The target is a DUF1844 domain-containing protein from an Actinomycetes bacterium.

Target sequence: MTNIEETPQDEPFADGDEVDALRRELADADPGVVISNHCYGLFELAAVYLSEMPPRLNAAQVAIDALAALVETMGDRLGEAQVPLNEALAQLRLAWVQLSAVPSPDPKSGAATEGTSEVAPD

Starting nanobody, numbered sequentially along its chain: QVQLQESGGGLVQAGGSLRLSCAASGRTDDIYAMGWFRQAPGKEREFVAAVYWRIGITYNADSVKGRFTISRDNAKNTVSLQMNSLKPEDTAVYYCAASTDYSWRNEDDIYWGQGTQVTVSS

Here is the predicted structure of the unmutated complex.
């Protein structure tokens, strides 16, 4: 415990300051703009899940469903973000389908080349 | 350590087109996203477009939507920005960027190219 400074306390202070600044900005902002930013957060979350090796398809679906619900419910109250968020949703849905259809190598045949070295497992 | 090398900038008349390229080298296995930012004289650097590297999902700033298209070539570790219908306000230094985090918020995880000048004359 002595010299291994994995302690999380040093990092939370910087994050806490950014969180406090964000909270003040949210309190003053137009609700449609605030919700649009949350929608972009859900888009980012889904993209992260889909980018994992292997893809986290179930987790991505949760984020995609949440994004879809907000975009559909908010409609034109999203203002200028409505069109780009609908485009983002379409991209996520396509990527999800494409990743869910990727065939895995058949281990029984042994012909699949799975020997790709992964230096970044997590 | 990711190294980024831009190319393709130059002088073009309004209404014209340019294609920027950026090649990534070094520890590219850790890249989650690549993109382009730009900085006009006297202005802050602003986001232009990005692609989530593994899954190919793209997103653009509103100011360039419909005119700029980002694309990737995973085999060459390159990202390109096709810029059509250029306007004088697109004049800026364009920077390639790569993030090894899932967001653009942590400066320690963002790698920048040297920048390439794009000048759009009227």
């Amino acid at each position: 415990m002595t010299n291994i400074e994995e302690t999380p306390q040093d990092e939370p202070f910087a994050d806490g300051d950014e969180v406090d600044a964000l909270r003040r900005e949210l309190a003053d902002a137009d609700p449609g703009v605030v919700i649009s930013n949350h929608c972009y957060g859900l888009f980012e979350l889904a993209a992260v899940y889909l980018s994992e090796m292997p893809p986290r398809l179930n987790a991505a679906q949760v984020a995609i469903d949440a994004l879809a619900a907000l975009v559909e419910t908010m409609g034109d109250r999203l203002g200028e973000a409505q069109v780009p968020l609908n485009e983002a949703l379409a991209q996520l849905r396509l990527a999800w389908v494409q990743l869910s259809a990727v065939p895995s190598p058949d281990p029984k045949s042994g012909a699949a080349t799975e020997g790709t070295s992964e230096v970044a497992p997590d | 350590q990711v190294q980024l090398q831009e190319s393709g900038g130059g002088l073009v008349q309004a209404g014209g087109s340019l294609r920027l390229s950026c090649a990534a080298s070094g520890r590219t296995d850790d890249i989650y996203a690549m993109g382009w930012f730009r900085q006009a004289p006297g202005k802050e650097r602003e986001f232009v477009a990005a692609v989530y590297w593994r899954i190919g999902i793209t997103y653009n700033a509103d100011s360039v939507k419909g005119r700029f298209t980002i694309s990737r070539d995973n085999a060459k570790n390159t990202v390109s920005l096709q810029m059509n219908s250029l306007k004088p306000e697109d004049t800026a230094v364009y920077y390639c960027a790569a993030s090894t985090d899932y967001s653009w918020r942590n400066e320690d995880d963002i790698y920048w190219g040297q920048g390439t000048q794009v000048t759009v004359s009227s």

All structures and binding changes here are computed predictions, not measurements.

## Candidate 1: Y52S+Y102H

Q: The binder's Y52, in CDR2, rests against the target's F43 and A47, and its Y102, in CDR3, against V48. Which is predicted to bind more strongly, Y52S+Y102H or the starting design, our first incumbent?

A: The incumbent. The candidate has no reliable pose. Both changes remove nonpolar surface facing a target helix, and either could be responsible.

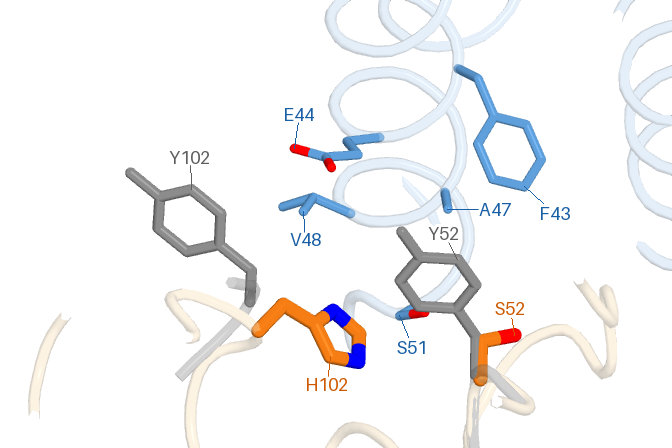
Y52S+Y102H overlaid on the earlier pose near F43, E44, A47, V48 and S51, with old side chains gray, new ones orange and target residues blue. The close-ups each come from a single predicted structure, whose polar contacts are dashed; the discussion ignores those that don't recur across predictions.

## Candidate 2: Y59T

Q: Y59, in CDR2, lies against the target's F43. True or false: Y59T weakens predicted binding.

A: True, and the docking becomes uncertain. Threonine is probably too short to replace the contact between the rings.

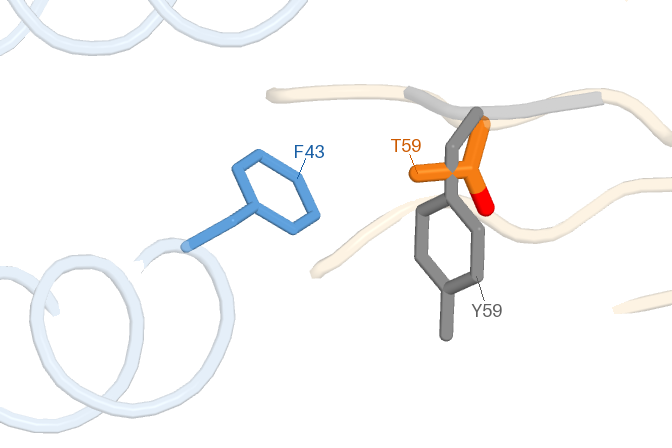
Y59T overlaid on the earlier pose beside the target's F43.

## Candidate 3: Y52I+R105M

Q: Y52 contacts the target's F43 and A47, while R105, in CDR3, grazes E44. Should we expect Y52I+R105M to improve binding?

A: No, expect a decline, with no dependable pose. Isoleucine may be a poor substitute for a flat ring, though losing a positive charge near E44 could also matter.

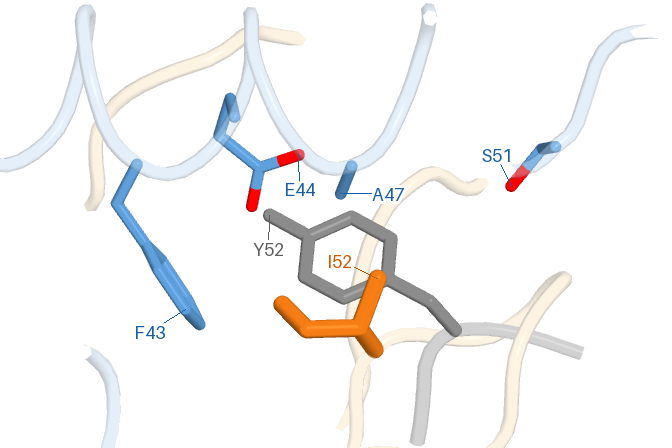
Y52I with the target's F43, E44, A47 and S51.

## Candidate 4: Y52D+I57L

Q: Near Y52 and its contacts with the target's F43 and A47, CDR2's I57 nestles among F43, Q91, L92 and A95. Is Y52D+I57L bad news for predicted binding?

A: Yes, and the placement is unclear. Aspartate brings charge to a nonpolar patch beside the target's acidic E44, a plausible cost that cannot be separated from the leucine's effect.

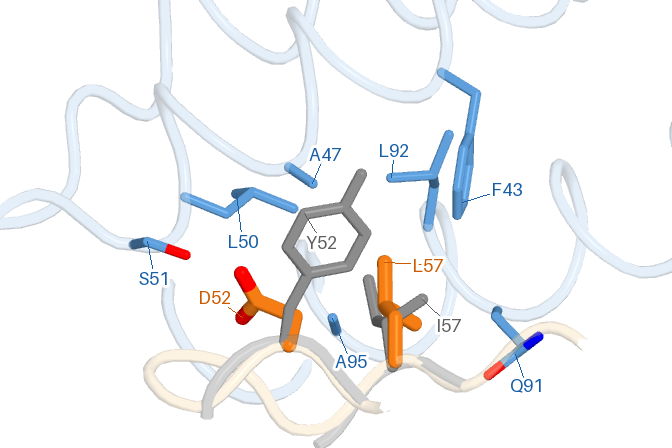
Y52D+I57L overlaid on the earlier pose among the target's F43, A47, L50, S51, Q91, L92 and A95.

## Candidate 5: A33K

Q: A33, in CDR1, has no lasting contact with the target. How does A33K rank against the incumbent in predicted binding?

A: It appears stronger and becomes the incumbent. K33 forms a salt bridge with the target's E44, which alanine can neither reach nor complement. That probably explains the gain, although the binder also shifts and its Y59 leaves F43.

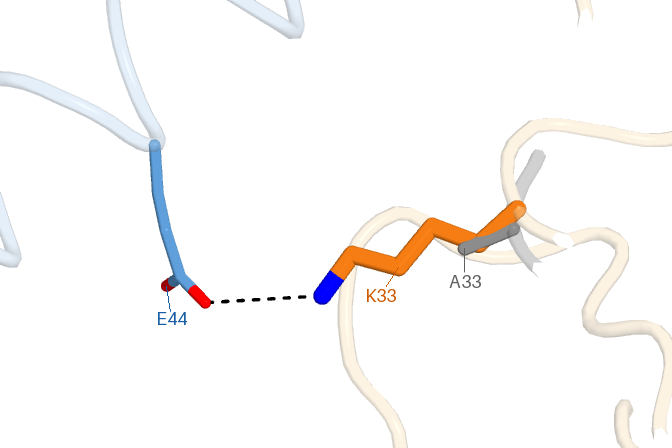
A33K with the target's E44.

## Candidate 6: T58I

Q: The backbone of T58, in CDR2, hydrogen-bonds to the target's Q91. True or false: T58I is predicted to weaken binding.

A: False, predicted binding strengthens, and I58 joins K33 in the incumbent. The same bond remains, so the contacts do not explain the gain. Isoleucine may favor the backbone shape that presents it.

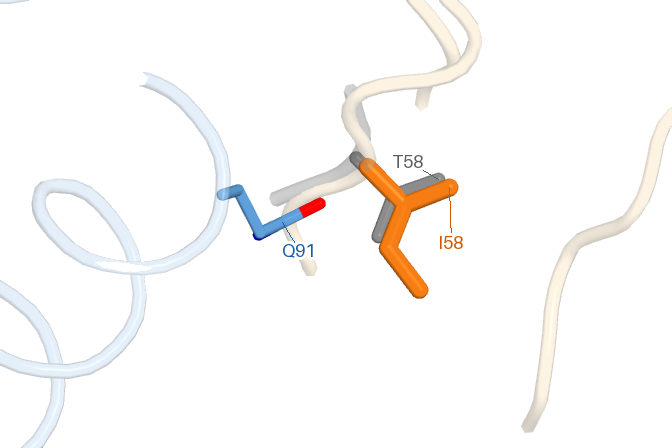
T58I with the target's Q91.

## Candidate 7: Y32M+G56S

Q: Y32, in CDR1, hydrogen-bonds to the target's E44 and leans on V48 and S51, while CDR2's G56 brushes Q91. Would we expect an improvement from Y32M+G56S?

A: No, expect a steep decline and no trustworthy pose. Flexible methionine may fit less well than a ring, or the CDR2 turn may need glycine's backbone freedom.

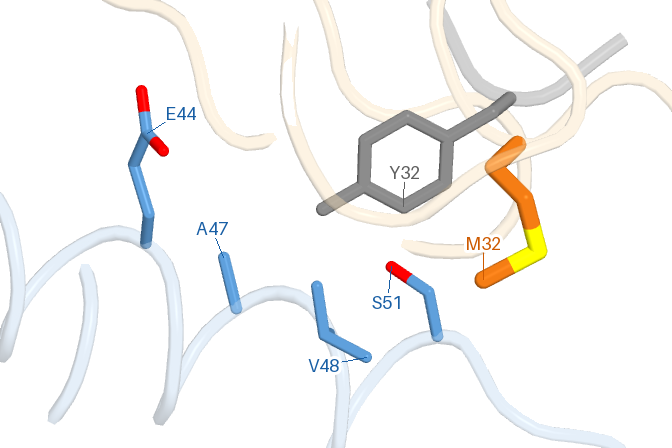
Y32M with the target's E44, A47, V48 and S51.

## Candidate 8: R54Y

Q: In the incumbent, CDR2's R54 lies against M53 in a target loop. Does R54Y spell trouble for predicted binding?

A: Yes, serious trouble, and the binder finds no convincing position. Arginine's long, flexible chain may follow this edge of the site in a way a rigid ring cannot.

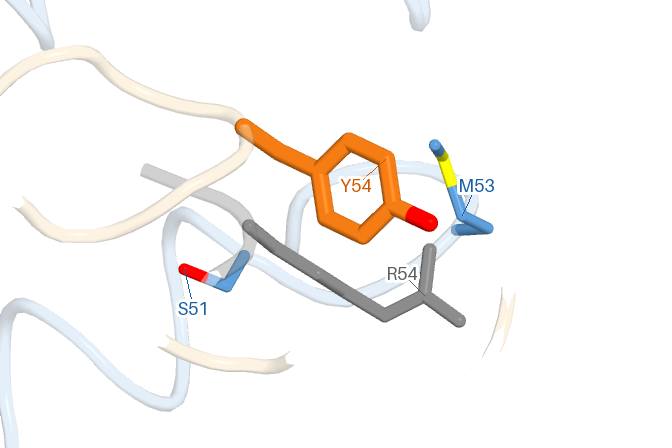
R54Y with the target's S51 and M53.

## Candidate 9: K33Y+Y52N

Q: K33 pairs with the target's E44, while Y52 contacts F43, E44 and A47 and also hydrogen-bonds to E44. Which should bind more strongly in the predictions, K33Y+Y52N or the incumbent?

A: The incumbent, by a wide margin. The candidate's pose is unresolved. It gives up both a complementary charge and a central ring, and both losses may contribute.

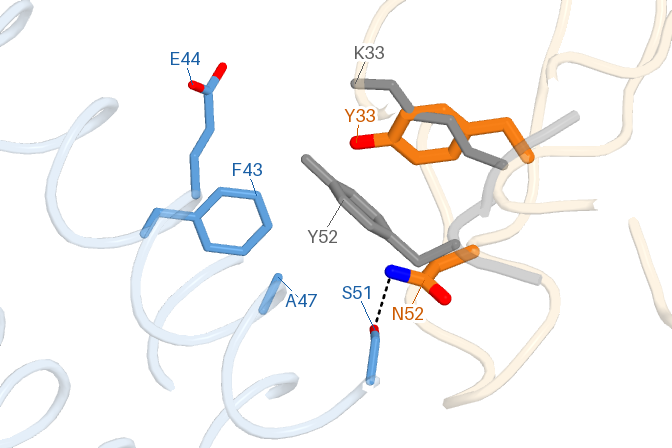
K33Y+Y52N with the target's F43, E44, A47 and S51.

## Candidate 10: Y32F+I57V

Q: Y32 bonds to the target's E44 and rests on V48 and S51, while I57 meets F43, Q91, L92 and A95. True or false: Y32F+I57V lowers predicted affinity.

A: False, predicted affinity rises, and both changes enter the incumbent. F32 keeps V48 and S51 but has no hydroxyl for E44, and V57 keeps only F43 and Q91. As the binder shifts, its Y59 returns to F43 and its Y52 loses the hydrogen bond to E44. Slightly smaller side chains may allow better seating, but neither change can be credited alone.

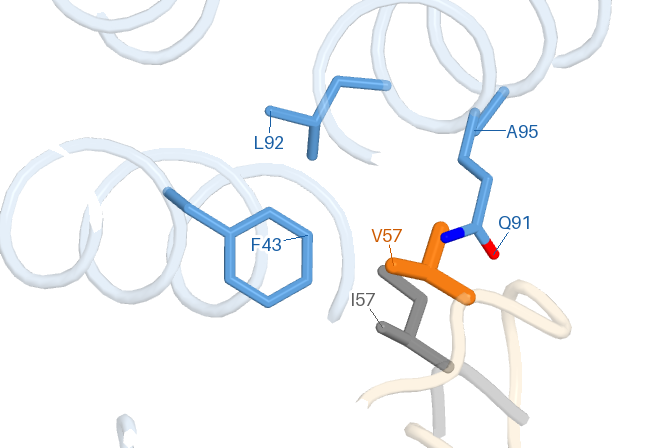
I57V with the target's F43, Q91, L92 and A95.

## Candidate 11: D101S

Q: D101, in CDR3, makes no persistent target contact. If we introduce D101S, should we expect better binding?

A: No, expect no meaningful change, so the incumbent stays. The pose moves, but serine finds no steady partner either, suggesting that this position contributes little.

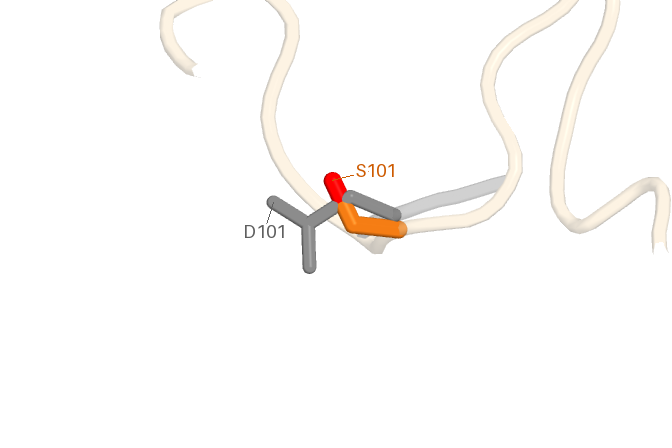
D101S, with no target residue close enough to draw.

## Candidate 12: Y52V

Q: Y52 sits against the target's F43 and A47. Is Y52V bad news for modelled binding?

A: Yes, very bad. V52 keeps A47 but misses F43. In the shifted pose, the binder's F32 gains A47, K33 regains a salt bridge to E44 that had lapsed, and R54 rests on S51, but I58 loses its backbone bond to Q91. This lone change suggests that the site needs the ring's reach, consistent with the earlier candidates carrying serine, isoleucine, aspartate or asparagine here.

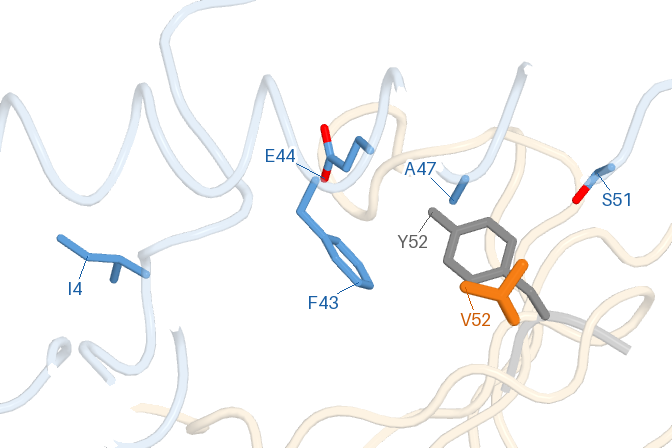
Y52V with the target's I4, F43, E44, A47 and S51.

## Candidate 13: D109K

Q: D109, in CDR3, has no regular partner on the target. Rank D109K against the incumbent: which is predicted to bind more strongly?

A: Neither; they look equivalent, and the incumbent remains. Lysine also makes no lasting contact. Added positive charge seems to do little without an acidic partner in reach.

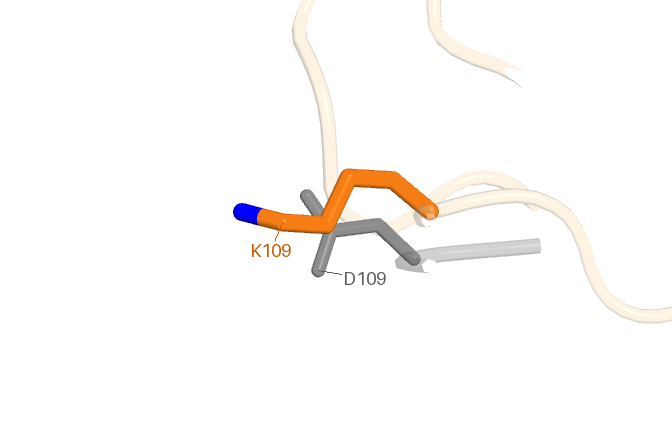
D109K, with no target residue near enough to show.

## Candidate 14: I55L+Y102W

Q: I55, in CDR2, fits against the target's A47 and L50, and Y102 against V48. True or false: I55L+Y102W makes a weaker predicted binder.

A: True, much weaker, with no settled pose. Both changes preserve hydrophobic character, so altered branching or a larger ring may spoil the fit. Which matters more is unknown.

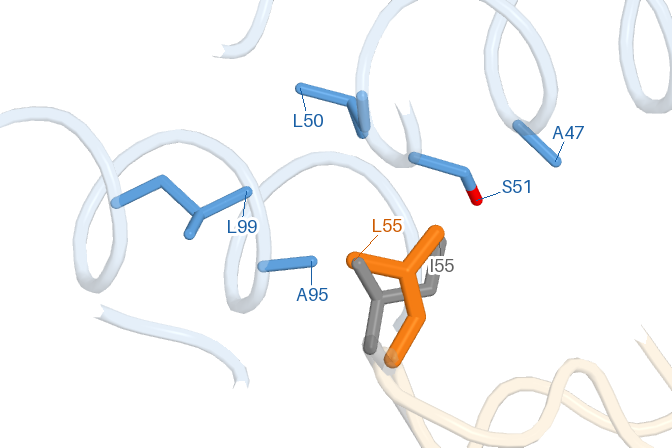
I55L with the target's A47, L50, S51, A95 and L99.

## Candidate 15: R54S

Q: R54 now hydrogen-bonds to the backbone of the target's S51 and lies along M53. Should we expect R54S to improve binding?

A: No, expect a large decline. Serine only skims S51. The binder shifts, restoring the bridge from its K33 to E44 but bringing its D62 near the target's like-charged E80. Together with R54Y, this suggests that the position needs arginine's combination of reach, flexibility and hydrogen-bond donors.

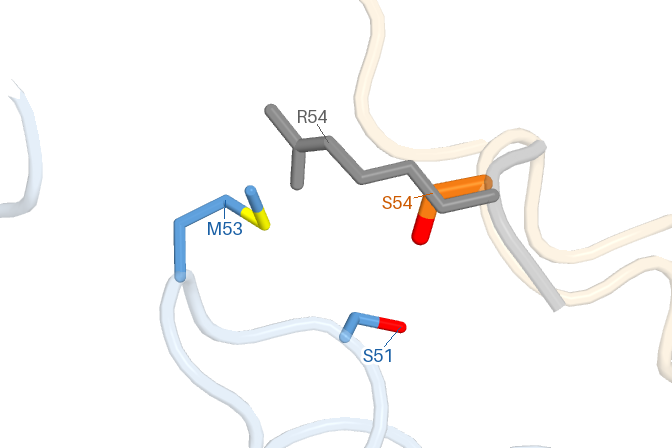
R54S with the target's S51 and M53.

## Candidate 16: W104F+R105G

Q: In CDR3, W104 has no steady target contact, and R105 just grazes the target's E6. Is W104F+R105G bad news for predicted binding?

A: Yes, it falls sharply. Neither new residue holds the target. The pose shifts, with the binder's K33 and Y52 engaging E44 and its Y59 meeting Y40. These contacts do not explain the drop; a smaller ring and a flexible glycine may unsettle CDR3.

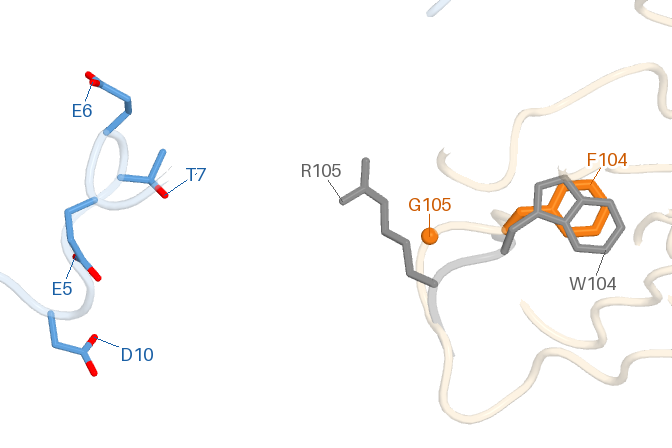
W104F+R105G with the target's E5, E6, T7 and D10.

## What the predictions favor

The best design is candidate 10, carrying Y32F+A33K+I57V+T58I. Its predicted binding is far stronger than the starting design's, with moderate confidence in the interface.

Final sequence: QVQLQESGGGLVQAGGSLRLSCAASGRTDDIFKMGWFRQAPGKEREFVAAVYWRIGVIYNADSVKGRFTISRDNAKNTVSLQMNSLKPEDTAVYYCAASTDYSWRNEDDIYWGQGTQVTVSS

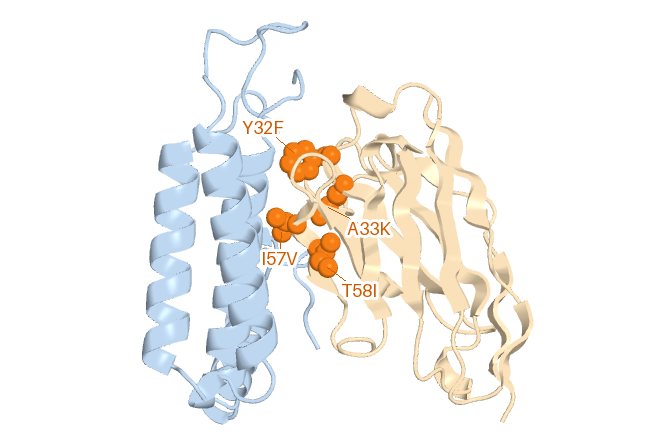
The final complex, with the target pale blue, the binder pale orange and side chains that differ from the start as orange spheres.

The predictions favor close, largely nonpolar cover of the target's helical surface, mostly by CDR2. The target's F43 is met by the binder's aromatic Y52 and Y59 and compact V57. Its A47 and L50 take the branched I55, and its V48 takes the rings of F32 and Y102. At the edges, the binder's long R54 reaches the S51 backbone and M53, the backbone of I58 bonds to Q91, and framework K65 rests on P84.

Lysine at binder position 33, near the target's E44, is favored over alanine. However, its salt bridge is absent from the final pose and present in several variants predicted to be much weaker, so it cannot stand in for a good overall fit.

The predictions argue most directly against shrinking the binder's Y52 or Y59, or replacing R54 with a short or rigid side chain. Paired changes suggest caution at I55, G56, Y102, W104 and R105, even where a swap looks conservative, while the charge changes at D101 and D109 offer no predicted benefit.